The target is a bacterial spermidine N(1)-acetyltransferase: MEIDLVHRRAEFQIIVAPDQQGKGIATRATRLALDYGFKVLNLHKIFLHVDKENAKAIHVYTKLGFQPEGELVDEFFANGQYRSVLRMYMLQKSYLNKA

The starting antibody Fv, with each chain numbered sequentially: VH: EVQLVESGGGLVQPGGSLRLSCAASGFTLSKDIMNWVRQAPGKGLEWVGEILPKSSGSTTHYAESVKGRFTISRDDSKNSLYLQMNSLKTEDTAVYYCARELAVGVRDPDDGNDSEPWGQGTTVTVSS VL: DIVMTQTPLSLSVTPGQPASISCKSSQSGFNGLLDFFLNWVLQKPGQSPQRLIYEASIRDSGVPDRFSGSGSGTDFTLKISRVEAEDVGVYYCMQSMDGLTFGQGTKLEIK

Backbone model:
């Protein structure tokens, strides 16, 4: 997680090893990170990056309360081609007071 | 008070079409995920489809059993959700509910308006 | 596709006695996040469904504290500590991560 206290925002990322996924670890880690960021660090915004082509991830992040805010065109190179990234965000107000 | 009211059900022949409406009050329908769920007589609940919030591009998803035949839409000026049903089959006979789904991480459990209501349902009967 | 399997499918309980319903998912969902999207829904006779529990263990507003949800990953449980006559109906577990998928339902009756 990269934190910017001047602008009160941070980047969120969650990676759970496949053999640990059936244990609820990702859920607890995600709740702890959002609670800590919004309630302890008083962050205004938490955001994440996801491959634009990863429709499943984008769908799940949308149901968690993240919204799209922009596309980073040709952000990284993989498998012989450039790939675009979708940036998604959640605001403190939405997290603390519902949408 | 948050409410959903379905309408537009009725008797229709196989192959026919019908449009269901869901009128929302007490919240802005376009800000939430909205679902259609159905229940055949004497059976359990079955998901029909969803439409995502306007801020997420109003993307729709459907159960395989209705894909290509049913279309979900929303009219923001009327705060209403619609289900267009085409090429109806006898197995589509059910009570149809619309249901509000709130995004998980944006709501404190102690906040006021945490309601996820279901409508009272509208009955669709497909028979010759 | 996420499949939700409930056991038992039917319960007959004496008032004041506990009840327990199991829900098992075929997978833990995208990135192991199914817990966020695990719900329990009650449909009382002649009524529309109503949510009881969300995020596997959080009681919805107005739900009595005799209802509790537990479990994580792929195994989830709904418990009613003391069943009352008003608790009759069909209980569904439901995932909301990828569409809505319901278990088969558990019919609770008073003995």
């Amino acid at each position: 997680m990269e934190i910017d206290l001047v602008h009160r925002r941070a980047e969120f990322q969650i990676i759970v090893a496949p053999d640990q996924q059936g244990k609820g670890i990702a859920t607890r880690a995600t709740r702890l990170a959002l609670d800590y960021g919004f309630k302890v660090l008083n962050l205004h915004k938490i955001f994440l990056h996801v491959d634009k082509e990863n429709a499943k991830a984008i769908h799940v992040y949308t149901k968690l309360g993240f919204q799209p805010e922009g596309e980073l065109v040709d952000e990284f190179f993989a498998n012989g081609q450039y790939r675009s990234v979708l940036r998604m965000y959640m605001l403190q107000k939405s997290y603390l007071n519902k949408a | 008070e948050v409410q959903l009211v379905e309408s537009g059900g009725g008797l229709v022949q196989p192959g026919g079409s019908l449009r269901l409406s869901c009128a929302a009050s007490g919240f802005t329908l376009s800000k939430d995920i909205m679902n259609w769920v159905r229940q055949a007589p004497g059976k359990g609940l079955e998901w029909v489809g969803e439409i995502l919030p306007k801020s997420s591009g109003s993307t729709t998803h459907y159960a395989e059993s209705v894909k290509g035949r049913f279309t979900i839409s929303r009219d923001d000026s009327k705060n209403s959700l619609y289900l267009q049903m085409n090429s109806l089959k006898t197995e589509d006979t059910a009570v149809y509910y619309c249901a509000r789904e709130l995004a998980v991480g944006v709501r404190d459990p102690d906040d006021g308006n945490d309601s996820e209501p279901w409508g009272q349902g509208t009955t669709v009967t497909v028979s010759s | 596709d996420i499949v939700m399997t409930q056991t038992p499918l039917s319960l007959s309980v004496t008032p004041g006695q506990p009840a327990s319903i199991s829900c098992k998912s075929s997978q833990s969902g995208f990135n192991g996040l199914l817990d966020f999207f695990l719900n329990w829904v009650l449909q009382k006779p002649g009524q529309s469904p109503q949510r009881l529990i969300y995020e596997a263990s959080i009681r919805d507003s107005g739900v009595p504290d005799r209802f509790s949800g537990s479990g994580s990953g792929t195994d989830f449980t709904l418990k009613i500590s003391r069943v009352e006559a008003e608790d009759v109906g069909v209980y569904y577990c439901m995932q909301s991560m990828d569409g809505l998928t319901f278990g088969q339902g558990t019919k609770l009756e008073i003995k």

All structures and binding changes described here are computed predictions, not measurements.

Q: Light D35, in CDR-L1, rests against target T27. What does D35→A do?

A: Predicted affinity is essentially unchanged, so the starting design remains the reference. Alanine still meets T27, which suggests that this contact does not need the carboxylate.

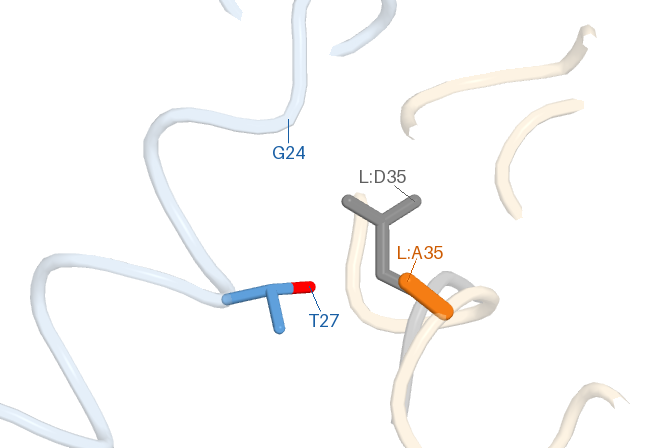
Light D35→A near target G24 and T27, with the old side chain in gray, the new one in orange and target residues in blue. Here and below, any dashes link polar atoms that lie close in one sampled model; the text counts only contacts that most of the models share.

Q: Light N31, also in CDR-L1, only grazes target I14, Q21 and A26. How does N31→L fare?

A: It ranks better and becomes the reference. Leucine settles against target I14. An amide is costly to shield from water without good hydrogen-bond partners, so the gain may owe as much to removing asparagine as to adding leucine.

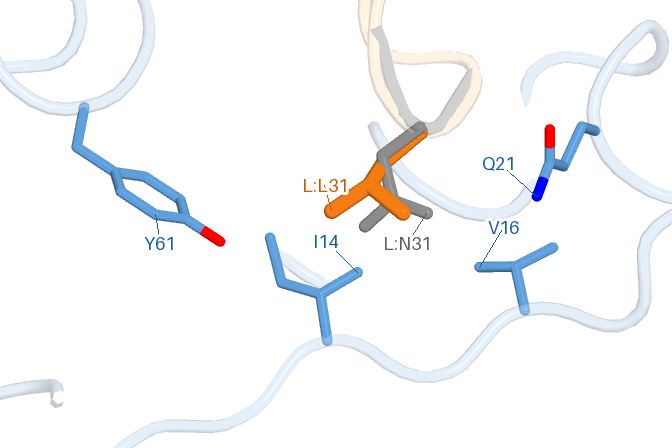
Light N31→L with target I14, V16, Q21 and Y61.

Q: Heavy G105, in CDR-H3, makes a main-chain hydrogen bond with the backbone of target L64. What happens with G105→F?

A: Predicted affinity increases, and this substitution joins light N31→L in the reference. The backbone bond survives, while the ring lies against target T30, L34, L64, M90 and Y95. It probably covers a largely hydrophobic patch that glycine left open.

Nearby contacts shift too. Heavy S55 gains a hydrogen bond to target Q67. Target K98 now bonds to the backbone of heavy A103 instead of heavy V104, and loses its salt bridge with light E55.

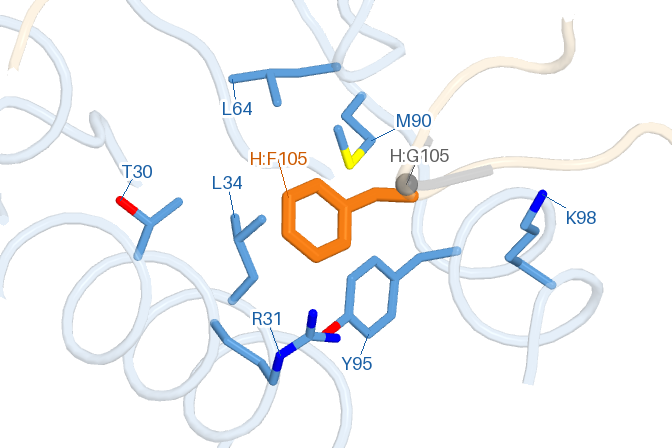
Heavy G105→F among target T30, L34, L64, M90 and Y95.

Q: Heavy A103, in CDR-H3, hydrogen-bonds to target K98 through its backbone. What is the effect of A103→S?

A: The variant ranks level with the reference and is not kept. Serine makes the same bond, as expected for a main-chain interaction, and its hydroxyl appears to add nothing.

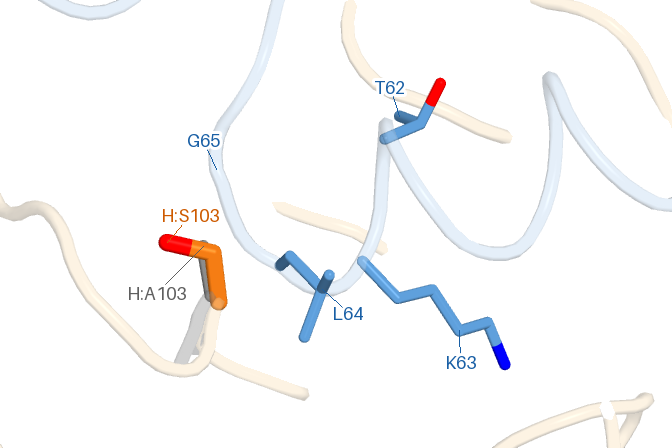
Heavy A103→S beside target T62, K63, L64 and G65.

Q: Heavy E101, in CDR-H3, forms a salt bridge with target K63. How does the uncharged replacement E101→Q compare?

A: The calculation has no clear preference, so glutamate stays. Glutamine only brushes K63, but the lysine gains a hydrogen bond to the backbone of light M97. That bond and the remaining salt bridge from heavy E50 may make up for the loss.

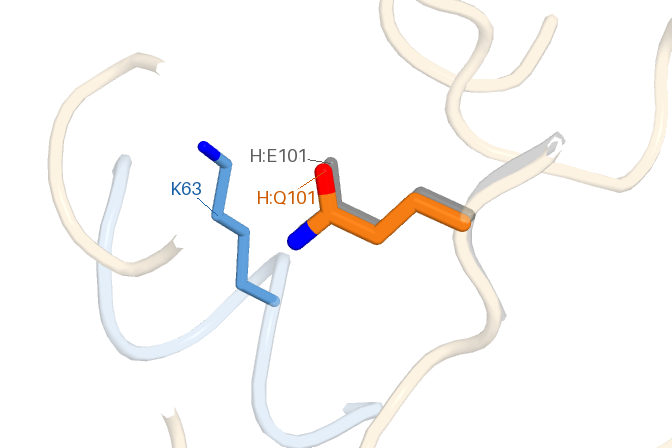
Heavy E101→Q next to target K63.

Q: Heavy V104, in CDR-H3, leans on target L64 and shares a backbone hydrogen bond with target K63. What follows from V104→D?

A: Predicted affinity decreases sharply, and valine is retained. Aspartate keeps both contacts and even adds a salt bridge to K63. Elsewhere, heavy E101 packs against K63 and the light M97 backbone bonds to target H59, while heavy H61 loses contact with H59 and heavy F105 with target T30. The likely problem is burying a charge beside the nonpolar L64, at a cost the new salt bridge cannot repay.

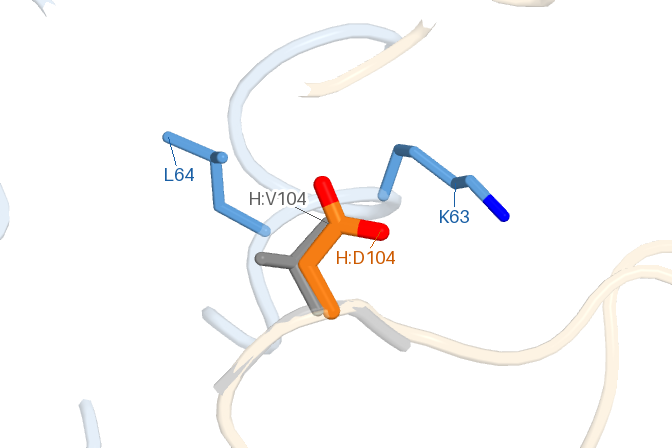
Heavy V104→D with target K63 and L64.

Q: Back in CDR-L1, light D35 still touches target T27. What about D35→N?

A: It ranks about the same, and the reference stands. Asparagine preserves the T27 contact. As with alanine, removing the negative charge seems to matter little here.

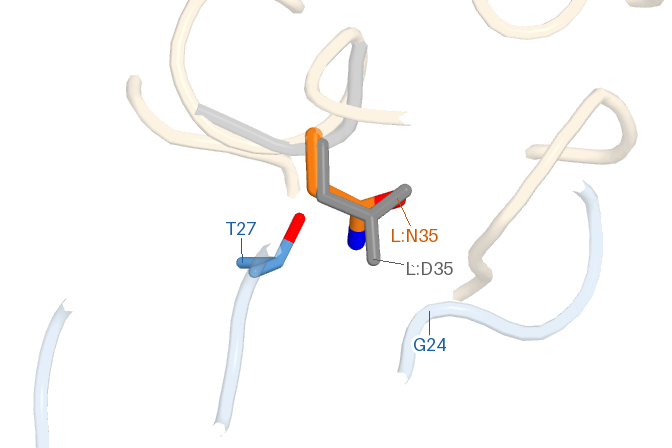
Light D35→N near target G24 and T27.

Q: Heavy S56, in CDR-H2, lies just within reach of target T62 and P68. How does S56→N rank?

A: About even with the reference, so serine remains. Asparagine presses against T62 and hydrogen-bonds to it, but neighboring heavy S55 loses its bond to target Q67. The gain and loss may simply cancel.

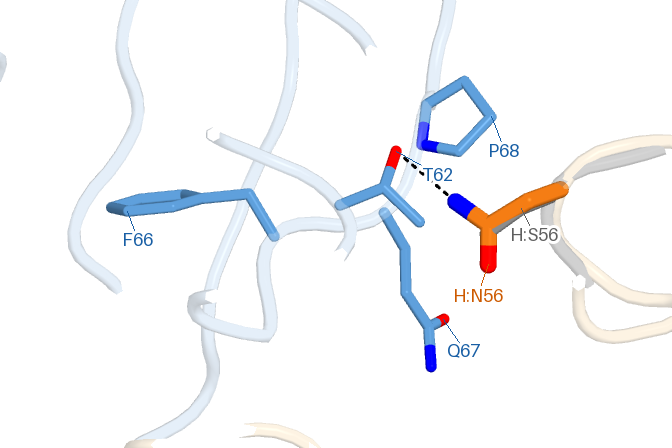
Heavy S56→N with target T62, F66, Q67 and P68.

Q: In the current reference, light L31 makes only glancing contact with target V16, A26 and Y61. What does L31→K do?

A: Predicted affinity holds steady, and leucine is kept. Lysine lies along target I14 and hydrogen-bonds to its backbone and to Y61. Those bonds may only just compensate for drawing a charged group away from water.

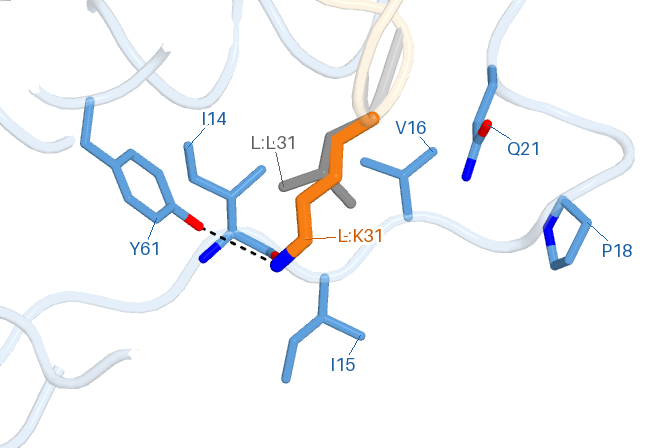
Light L31→K among target I14, V16, Q21 and Y61.

Q: Heavy P109, in CDR-H3, sits against target N97. What comes of P109→S?

A: The ranking hardly moves, and the variant is set aside. Serine has no consistent contact with the target, while heavy R107 gains a hydrogen bond to the N97 backbone. Either the proline contact is worth little or the new bond replaces it.

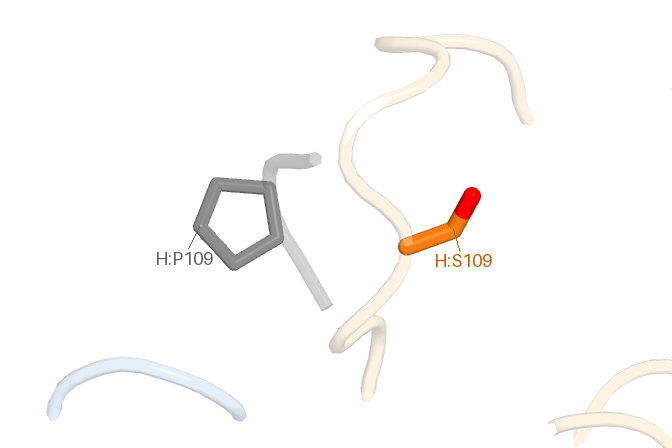
Heavy P109→S, with the old binder overlaid on the new pose and no target residue close enough to draw.

Q: Light L31 skims target V16, A26 and Y61. How does the much bulkier L31→W fare?

A: It is neither favored nor disfavored by the calculation, leaving the reference as it is. Tryptophan contacts target I14, A57 and Y61, and light S28 bonds to the backbone of target G22. However, light F30 loses target Y61 and light F37 loses target V60. The large ring seems to gain its contacts at its neighbors' expense.

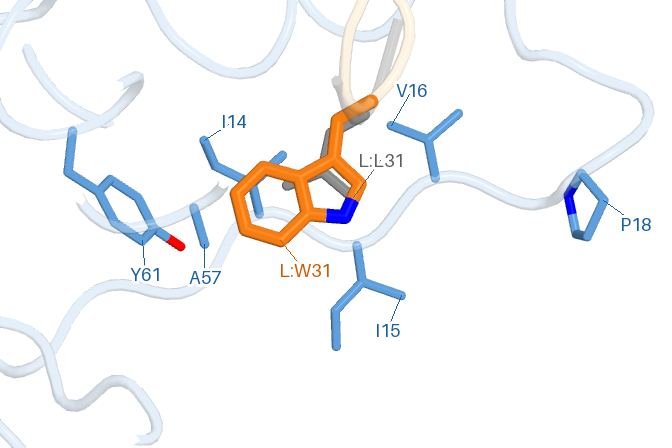
Light L31→W with target I14, V16, A57 and Y61.

Q: Light A56, in CDR-L2, has no regular partner on the target. What happens with A56→V?

A: Predicted affinity stays about the same, so alanine remains. Valine does not engage the target either, and the position is probably too distant for a little extra bulk to matter.

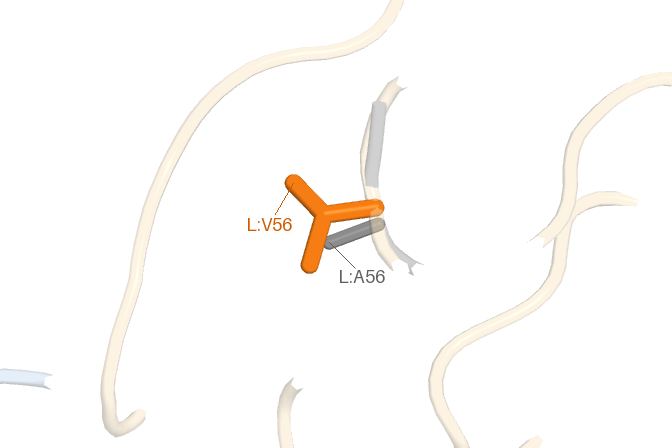
Light A56→V, with no target residue near enough to show.

Q: Light M97, in CDR-L3, rests on target V60. What is the effect of M97→E?

A: The variant ranks alongside the reference and is not adopted. Glutamate still touches V60, perhaps through its methylene groups while the charged tip stays hydrated.

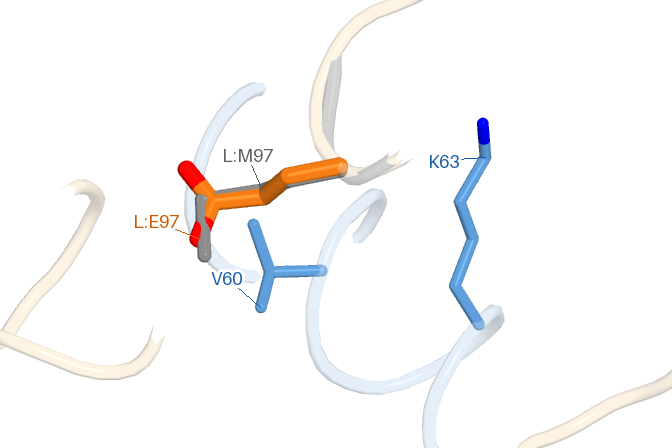
Light M97→E beside target V60 and K63.

Q: Light F36, in CDR-L1, lies across target T27, T30 and L64. How does F36→M compare?

A: The calculation finds little between them, and phenylalanine stays. Methionine holds on to T27 and T30 but gives up L64. A flexible nonpolar chain appears sufficient, possibly because other binder residues already cover L64.

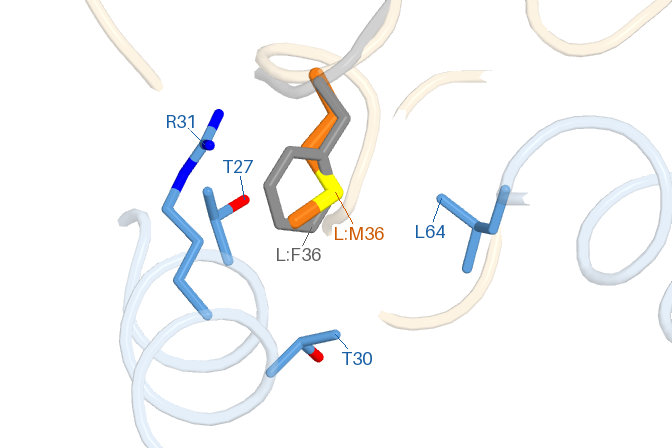
Light F36→M with target T27, T30, R31 and L64.

Q: Returning to heavy P109 and its contact with target N97, what does P109→L do?

A: There is no real change in predicted affinity, and none to the reference. Leucine takes over the N97 contact. Together with the serine variant, this suggests that the loop does not depend on proline's rigidity.

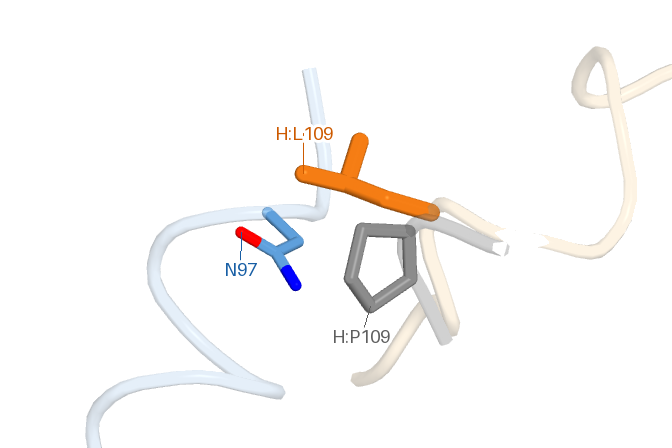
Heavy P109→L next to target N97.

Q: Light G32, in CDR-L1, is in faint contact with target Q21, A26 and T27. What about G32→A?

A: It ranks much the same, so glycine is retained. Alanine fits against Q21, but a single methyl group probably buries too little surface to register.

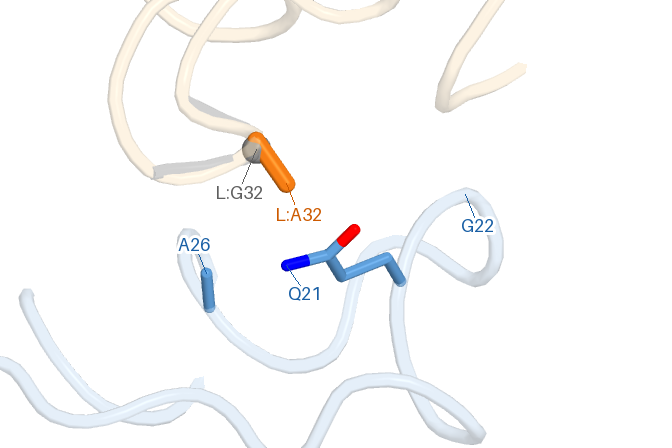
Light G32→A near target Q21, G22 and A26.

Q: Heavy E50, in CDR-H2, hydrogen-bonds to target H59 and forms a salt bridge with target K63. What follows from E50→R?

A: The substitution is disfavored by the calculation and is dropped. Arginine touches H59 but makes neither polar interaction. Heavy H61 also loses H59, light F37 loses target L64, and the light S96 backbone no longer bonds to K63. New contacts from heavy I33, P53 and S56 to target T62 do not compensate. A positive charge beside K63 probably unsettles the network around that lysine.

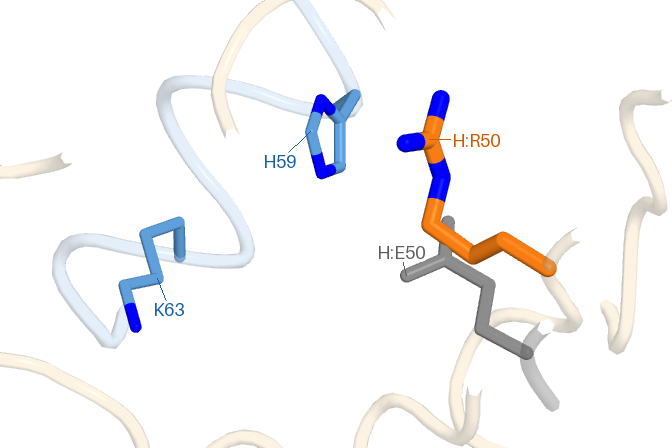
Heavy E50→R with target H59 and K63.

Q: Light L31 sits loosely by target V16, A26 and Y61. How does the smaller L31→A rank?

A: About level with the reference, which keeps its leucine. Alanine only grazes target I14, V16, Q21 and A26. Since alanine, lysine and tryptophan all match leucine, the earlier gain more likely came from removing asparagine, although these later variants also carry heavy F105, which could mask differences.

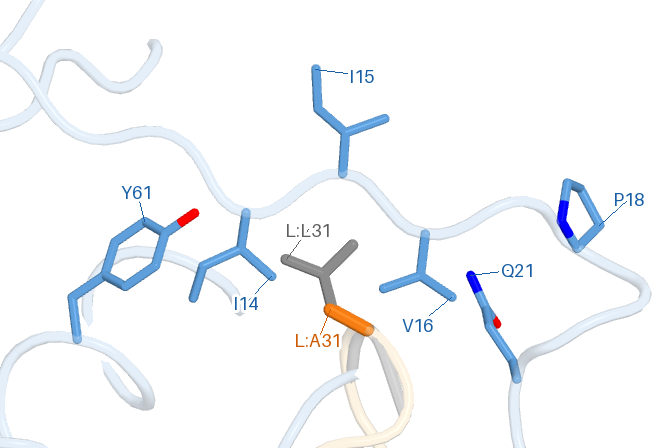
Light L31→A among target I14, V16, Q21 and Y61.

The best design overall is light N31→L / heavy G105→F. It ranks far better than the start, and its interface is predicted with confidence.

Its sequence is: VH: EVQLVESGGGLVQPGGSLRLSCAASGFTLSKDIMNWVRQAPGKGLEWVGEILPKSSGSTTHYAESVKGRFTISRDDSKNSLYLQMNSLKTEDTAVYYCARELAVFVRDPDDGNDSEPWGQGTTVTVSS VL: DIVMTQTPLSLSVTPGQPASISCKSSQSGFLGLLDFFLNWVLQKPGQSPQRLIYEASIRDSGVPDRFSGSGSGTDFTLKISRVEAEDVGVYYCMQSMDGLTFGQGTKLEIK

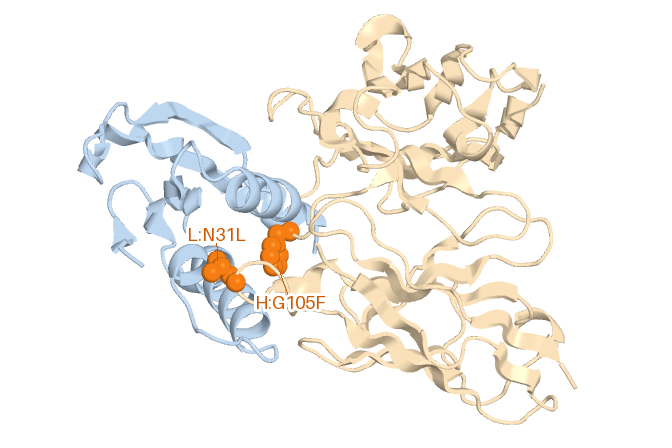
The final complex, with the target in pale blue, the binder in pale orange, and the side chains of light L31 and heavy F105 as orange spheres.

Against this target, the predictions favor nonpolar coverage of L64 and its surroundings. An aromatic ring at heavy 105 reaches target T30, L34, M90 and Y95, flanked by heavy V104 and V106, while backbone hydrogen bonds tie CDR-H3 to target K63 and L64. Light F30, F36 and F37 extend the hydrophobic contact over target V60, Y61, T27 and T30. Methionine serves equally well at light 36, while the other two were not varied.

The predictions also favor an acidic side chain at heavy 50, facing target H59 and K63. With that in place, the charge at heavy 101 appears dispensable. Light 31 accepts small, large or charged replacements for its asparagine, and light 35, light 97 and heavy 109 tolerate the substitutions tried.

The changes to avoid are a positive charge at heavy 50 and, above all, a carboxylate at heavy 104. Extra hydrogen bonds and salt bridges alone are a poor guide here, since the variants whose new side chains make them show no increase in predicted affinity.